Substitutions in an antibody Fv designed against a Siphonobacter Fur family transcriptional regulator

Target, a Fur family transcriptional regulator from Siphonobacter (possibly one domain of it): MMYKTESKDSKDTLSITERIRAYGTRHGIRHSPKRNAVAMVLEKATRAMDAEQVWLQLKQERVRISIGAVYLSLNWLVKAQLAQKKIREDRKAVFERM

Starting antibody Fv: VH: QVQLQESGPGLVKPSETLSLTCTVSGFSVSGNYWHWVRQAPGKGLEWLGVISYNGNPNYNTPFTSRLTISVDTSKNQFSLKLSSVTAADTAVYYCARASFMAFDHWGQGTLVTVSS VL: EIVLTQSPDFQSVTPKEKVTITCRASQSVDDSLHWYQQKPDQSPKLLIKHTSILDSGIPSRFSGSGSGTDFTLTINSLEAEDAATYYCQQSETPPYTFGQGTKLEIK

Folding the sequences together gives this model.
Amino acid sequence: MMYKTESKDSKDTLSITERIRAYGTRHGIRHSPKRNAVAMVLEKATRAMDAEQVWLQLKQERVRISIGAVYLSLNWLVKAQLAQKKIREDRKAVFERM
Amino acid sequence: QVQLQESGPGLVKPSETLSLTCTVSGFSVSGNYWHWVRQAPGKGLEWLGVISYNGNPNYNTPFTSRLTISVDTSKNQFSLKLSSVTAADTAVYYCARASFMAFDHWGQGTLVTVSS
Amino acid sequence: EIVLTQSPDFQSVTPKEKVTITCRASQSVDDSLHWYQQKPDQSPKLLIKHTSILDSGIPSRFSGSGSGTDFTLTINSLEAEDAATYYCQQSETPPYTFGQGTKLEIK
Repeated sequence: MMYKTESKDSKDTLSITERIRAYGTRHGIRHSPKRNAVAMVLEKATRAMDAEQVWLQLKQERVRISIGAVYLSLNWLVKAQLAQKKIREDRKAVFERM
Repeated sequence: QVQLQESGPGLVKPSETLSLTCTVSGFSVSGNYWHWVRQAPGKGLEWLGVISYNGNPNYNTPFTSRLTISVDTSKNQFSLKLSSVTAADTAVYYCARASFMAFDHWGQGTLVTVSS
Repeated sequence: EIVLTQSPDFQSVTPKEKVTITCRASQSVDDSLHWYQQKPDQSPKLLIKHTSILDSGIPSRFSGSGSGTDFTLTINSLEAEDAATYYCQQSETPPYTFGQGTKLEIK
């Protein structure tokens, strides 16, 4: 097997990781393992998460990431329209995949 | 604005259950991480455990069989129960809020003495 | 369990002097190291979070530095109100642990 070809989804739905790659390719942006890790946490989540929940989940998965890098990654995903940010009544920002 | 206040009996007999409540004002117990920390007289600080707003606790290893931390969202409170107490459990008990595991808000502390 | 060892245990200091307190972790805590001040009969008060970030309302004479296993709290010009016991705390790996404390007194 010399190479892989892109496969079609039956419902034309891409994973968040595939959408990050596509966005990066369109905009000439290098891959970030930490950003991908943040994105995967959101993809697996069943509810919106605040930045602290994302950070704690990644610590449990043994991913070394600073609080600043979590915020940068979340904000990047929102800017790329791969995640959305909502403000709760207690003024806490929460994030979920789009 | 966030205020935490511990309440409960100050004297508990050996082998009984220590039970404390932390009343939270200025902030909702939902969406936050709530901890119990204790300090034996003249000693340092000891982390007991945490509960997240979704009810998932995590306990310091020596306490896993004796400690229960729970949340009551209707009263905006969280609580601690420590069973089978001995004199070694005599301490000032603090409730605390953490942000990224830094304890940025503390209750005033309540002394619990375990004695016959 | 990660053991945090503070130095010194006790220090008697003159106002306006620079004071340093060290905290050494038995294994890396990355930047997840926090500092608290506790005055007699009071609850702890957060001073510095995540190695070097001052908590809201904390005077700028307090600063923190370090990484991994070696951390320092600095008070650049000691004030009389700074007489207290200081604790470091790590949040990298459960169980979360505190140093044994450093007591500062005014000469």

The target site comprised helical residues A51, E52, Q53, W55, L56, K59, I67 and Y71, strand residues R88 and K92, and loop residues R47, D50, R62, R64 and D90. Numbering is sequential along each chain. Nothing was tested at the bench, and all structures and binding outcomes were computed. Each variant was made from, and compared with, the best design so far, called the baseline.

The first variant carried F to L at position 100, in heavy-chain CDR-H3. The starting design could not be placed reliably on the target, so its contacts were unknown. With this substitution, predicted binding went down. Leucine is hydrophobic but lacks the aromatic ring, which may have mattered, although the variant's pose was also uncertain.

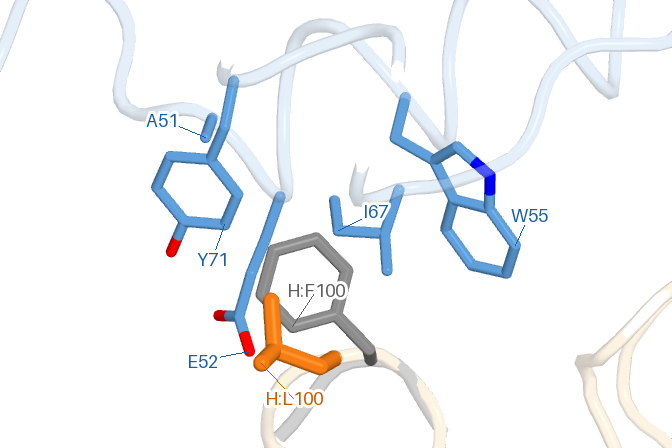
Heavy-chain F (gray) to L (orange) at position 100, with target A51, E52, W55, I67 and Y71 (blue). These views use one predicted model apiece and draw its polar contacts as dashes; the discussion ignores those that don't recur across predictions.

The next variant combined heavy-chain F to V at position 100 with light-chain H to M at position 50, in CDR-L2. The pair made the Fv bind worse in the prediction. No dependable pose emerged, and the two effects could not be separated.

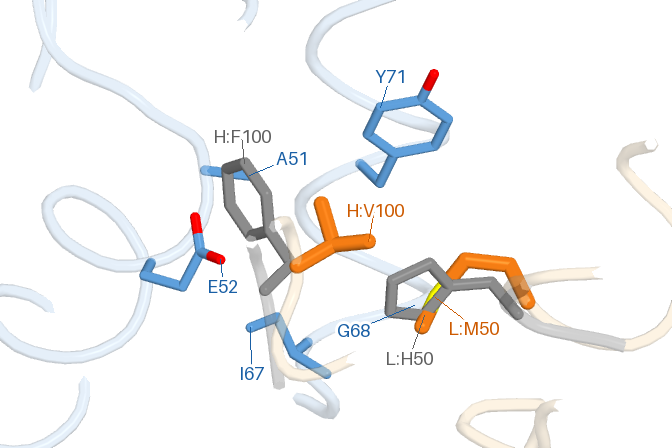
Heavy-chain F to V at position 100 and light-chain H to M at position 50, with the baseline superposed on the variant's pose beside target A51, E52, I67, G68 and Y71.

In heavy-chain CDR-H2, Y to N at position 53 exchanged a ring for a small amide. This left predicted binding about as it was, and tyrosine was retained. The pose stayed unresolved, but the ring seemed to contribute little in this background.

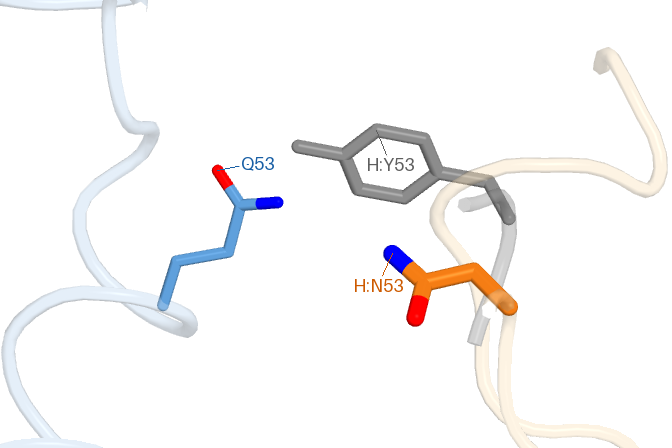
Heavy-chain Y to N at position 53, with target Q53.

Light-chain S to K at position 91 put a long, positive side chain into CDR-L3. The variant was predicted to be less potent at binding than the baseline. Without a reliable pose, the cause was unclear.

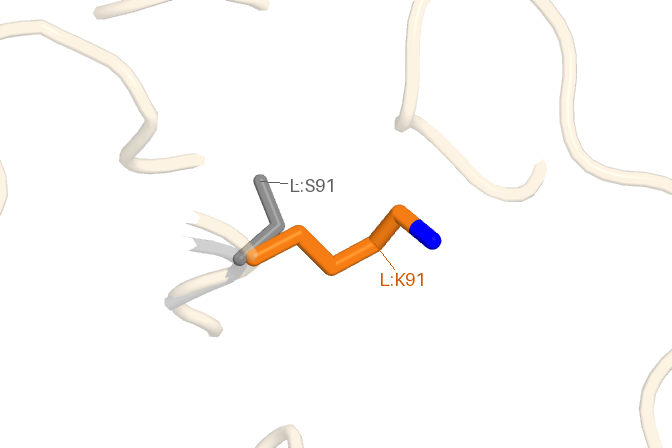
Light-chain S to K at position 91, with the baseline superposed on the variant's pose and no target residue close enough to draw.

Heavy-chain G to Q at position 31 added a polar side chain to CDR-H1. Modelled binding fell. Placement remained uncertain, though losing glycine's small size or backbone freedom may have been costly.

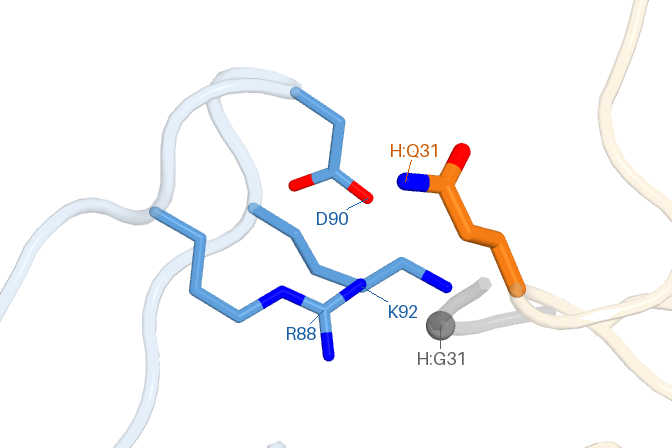
Heavy-chain G to Q at position 31, with target R88, D90 and K92.

Another variant paired heavy-chain N to H at position 32, in CDR-H1, with heavy-chain F to Y at position 100. Together they made the Fv a poorer predicted binder. The pose was again indeterminate, and neither the imidazole nor the added hydroxyl could be blamed alone.

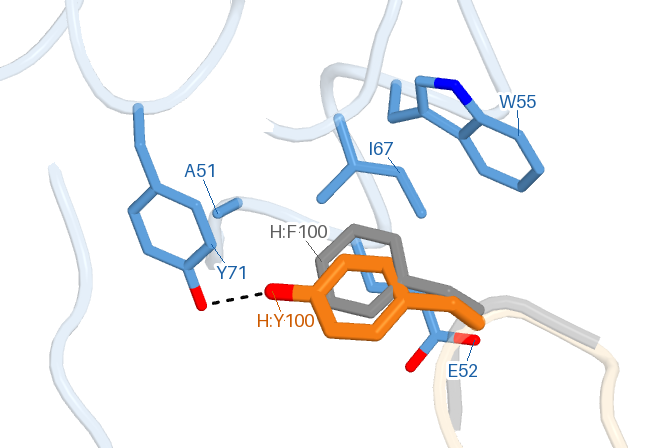
Heavy-chain F to Y at position 100, with target A51, E52, W55, I67 and Y71.

Heavy-chain S to H at position 99 enlarged a CDR-H3 residue of unknown contacts. The substitution strengthened predicted binding and was carried forward. The Fv now had a credible pose, with heavy-chain H99 only grazing target E52. So slight a contact hardly explained the gain, and histidine may instead have helped shape the loop.

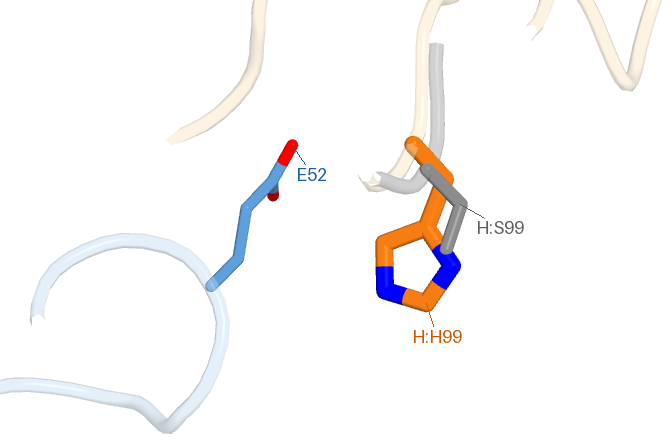
Heavy-chain S to H at position 99, with target E52.

Light-chain H to A at position 50 removed a ring that rested against target W55 and I67 in the new baseline. The variant was expected to bind far less potently. It had no reliable pose, suggesting that a methyl group could not cover this hydrophobic surface as the ring had.

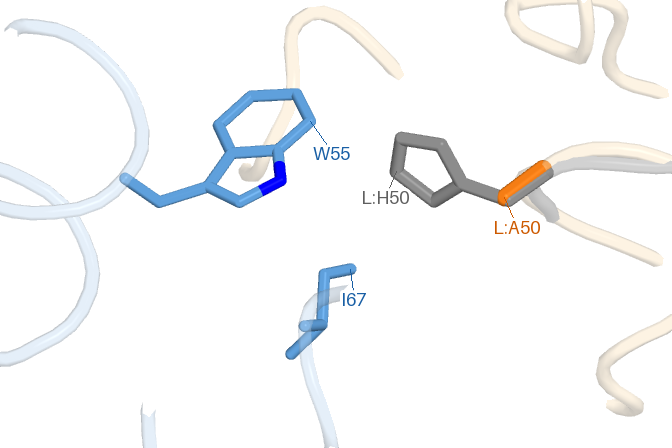
Light-chain H to A at position 50, with the variant superposed on the baseline's pose beside target W55 and I67.

Heavy-chain F to V at position 100 was then made alone. The phenylalanine lay against target A51, E52, W55, I67 and Y71, and its backbone hydrogen-bonded to E52. With valine, predicted binding dropped sharply. The defined pose was lost, probably because a short, branched side chain could not span this patch.

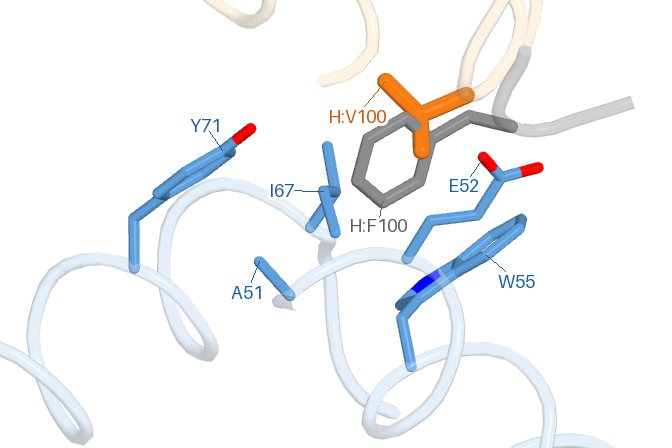
Heavy-chain F to V at position 100, with target A51, E52, W55, I67 and Y71.

Heavy-chain G to A at position 31 added a methyl group to a residue whose backbone hydrogen-bonded to target K92. It made computed binding worse. The bond persisted, so the contacts did not explain the loss. With the earlier glutamine result, this suggested a preference for glycine's compactness or flexibility.

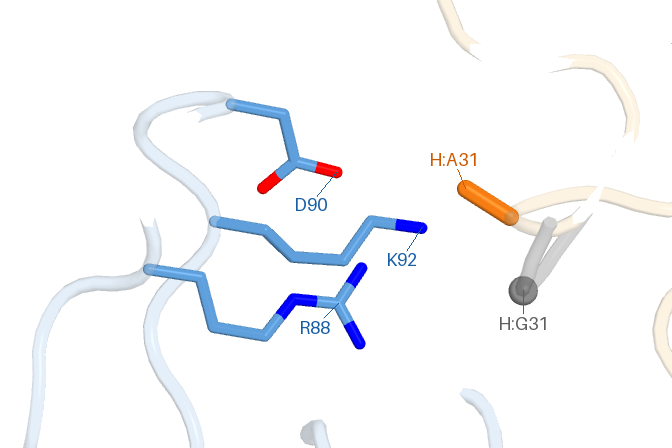
Heavy-chain G to A at position 31, with target R88, D90 and K92.

The next variant joined heavy-chain S to R at position 52, in CDR-H2, with light-chain E to D at position 92, in CDR-L3. The serine had no consistent target contact, while the glutamate formed a salt bridge with target K59. The pair strengthened predicted binding, and both entered the baseline. Heavy-chain R52 brushed target Q53, the shorter light-chain D92 paired with target R62 instead of K59, and heavy-chain N32 lost a hydrogen bond to target K92. Either substitution could have supplied the gain.

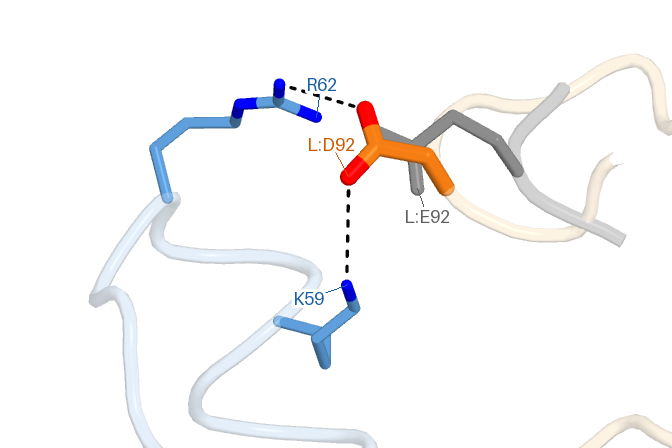
Light-chain E to D at position 92, with target K59 and R62.

Heavy-chain R to S at position 52, a reversion, was combined with heavy-chain H to R at position 99. The outgoing residues made marginal contact with target Q53 and E52, respectively. The variant was modelled as less potent at binding. Heavy-chain S52 had no lasting contact, although heavy-chain Y53 now leaned on target Q53 and hydrogen-bonded to it. Heavy-chain R99 formed a salt bridge with target E52 but approached the positive target K92. That repulsion, the reversion or both may have outweighed the new bonds.

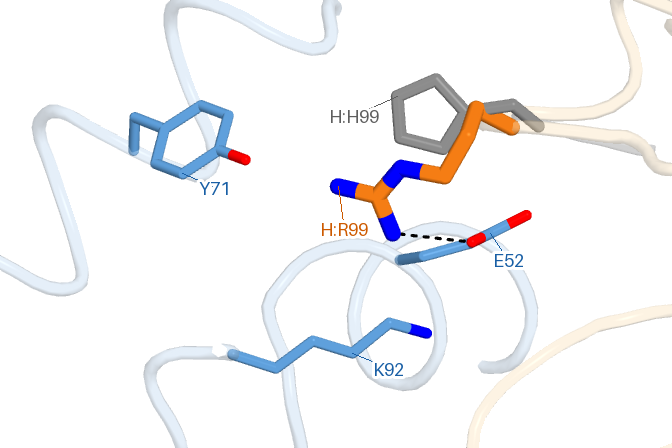
Heavy-chain H to R at position 99, with target E52, Y71 and K92.

Heavy-chain N to G at position 54 removed a CDR-H2 side chain with no persistent target contact. Predicted binding went up, and the substitution was kept. Glycine likewise had no regular partner, but heavy-chain R52 gained a hydrogen bond to target Q53, possibly because a more flexible loop positioned it better.

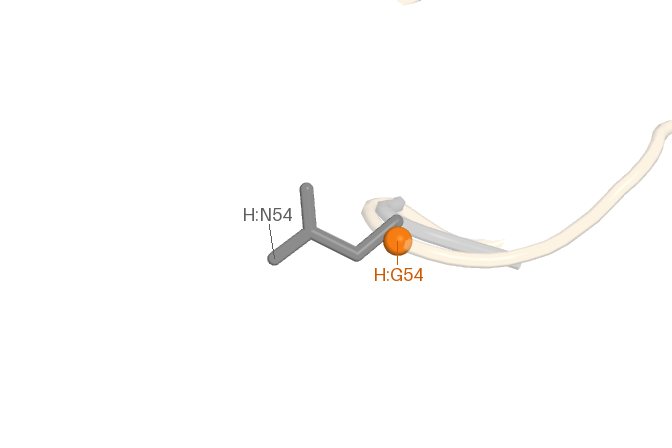
Heavy-chain N to G at position 54, with no target residue close enough to draw.

Heavy-chain G to E at position 55 replaced the adjacent residue, which also lacked a stable target contact. This made the Fv a better predicted binder and set a new baseline. The glutamate hydrogen-bonded to target Q53, probably because its carboxylate could reach an amide that glycine could not.

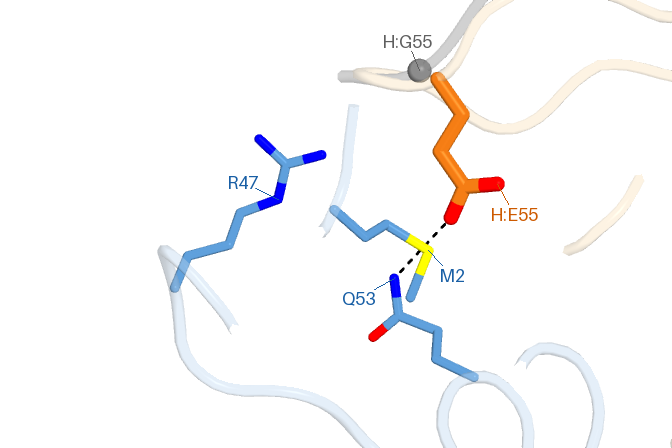
Heavy-chain G to E at position 55, with target M2, R47 and Q53.

Heavy-chain F to M at position 100 put a flexible side chain in place of the ring contacting target A51, E52, W55, I67 and Y71. The substitution greatly weakened predicted binding. Methionine preserved the backbone bond and the packing against target E52, W55 and I67, but lost A51 and Y71. As with leucine and valine, hydrophobicity apparently could not replace a broad, flat ring.

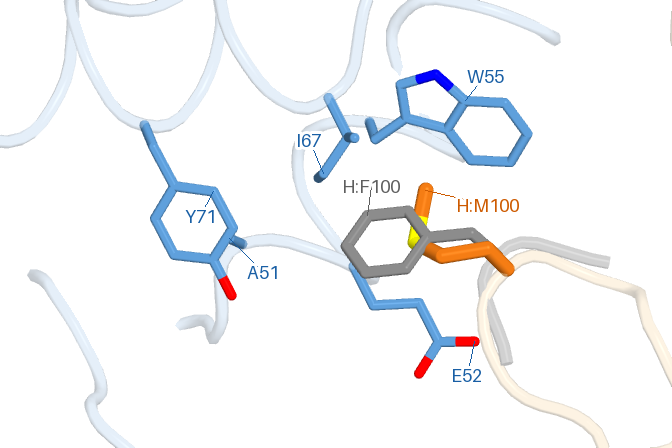
Heavy-chain F to M at position 100, with target A51, E52, W55, I67 and Y71.

Heavy-chain F to H at position 100 was paired with light-chain H to Y at position 50. Both original rings contacted target W55 and I67, and the phenylalanine also reached A51, E52 and Y71. The variant was predicted to bind far less potently. It could not be placed with confidence. A more polar heavy-chain ring, a bulkier light-chain ring or both may have disrupted the shared patch.

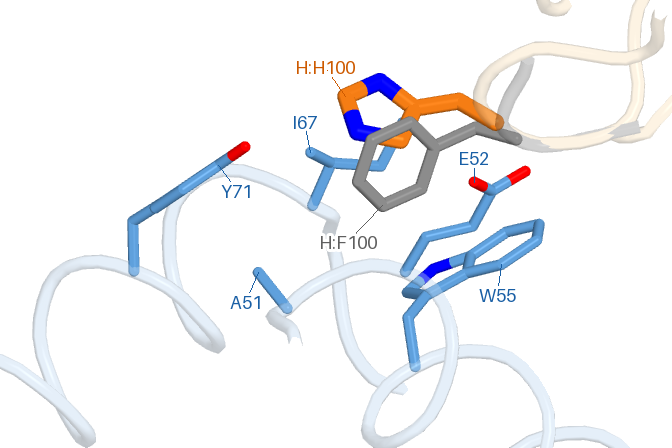
Heavy-chain F to H at position 100, with the variant superposed on the baseline's pose beside target A51, E52, W55, I67 and Y71.

The best design carried heavy-chain S to R at position 52, N to G at position 54, G to E at position 55 and S to H at position 99, plus light-chain E to D at position 92. It was predicted to bind far better than the starting Fv, through a confidently modelled interface.

Final design: VH: QVQLQESGPGLVKPSETLSLTCTVSGFSVSGNYWHWVRQAPGKGLEWLGVIRYGENPNYNTPFTSRLTISVDTSKNQFSLKLSSVTAADTAVYYCARAHFMAFDHWGQGTLVTVSS VL: EIVLTQSPDFQSVTPKEKVTITCRASQSVDDSLHWYQQKPDQSPKLLIKHTSILDSGIPSRFSGSGSGTDFTLTINSLEAEDAATYYCQQSDTPPYTFGQGTKLEIK

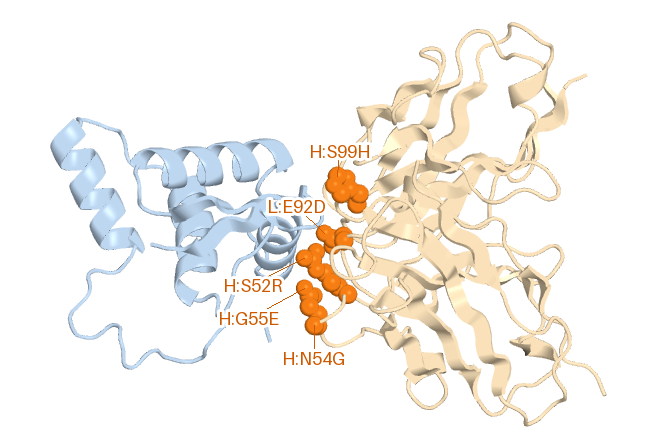
The final complex, with the target pale blue, the Fv pale orange and side chains differing from the start as orange spheres.

Overall, the predictions favored close packing around target W55 and I67, with phenylalanine at heavy-chain position 100 and histidine at light-chain position 50. Heavy-chain M101 extended this packing across target W55 and L56, and heavy-chain Y33 across E52 and L56, although neither was varied.

Around this core, the favored design used polar side chains. Heavy-chain R52 formed a salt bridge with target D50, despite lying near target R88 and K92, and joined heavy-chain E55 in hydrogen-bonding to target Q53. The heavy-chain G31 backbone and heavy-chain N32, its bond restored, engaged target K92. Light-chain S32 hydrogen-bonded to target K59, and the acidic light-chain D92 paired with target R62. Heavy-chain G54 and H99 were preferred despite little direct contact, perhaps for loop shape. The predictions argued against replacing either core ring or adding a side chain at heavy-chain position 31 and, less conclusively, against lysine at light-chain position 91 or arginine at heavy-chain position 99.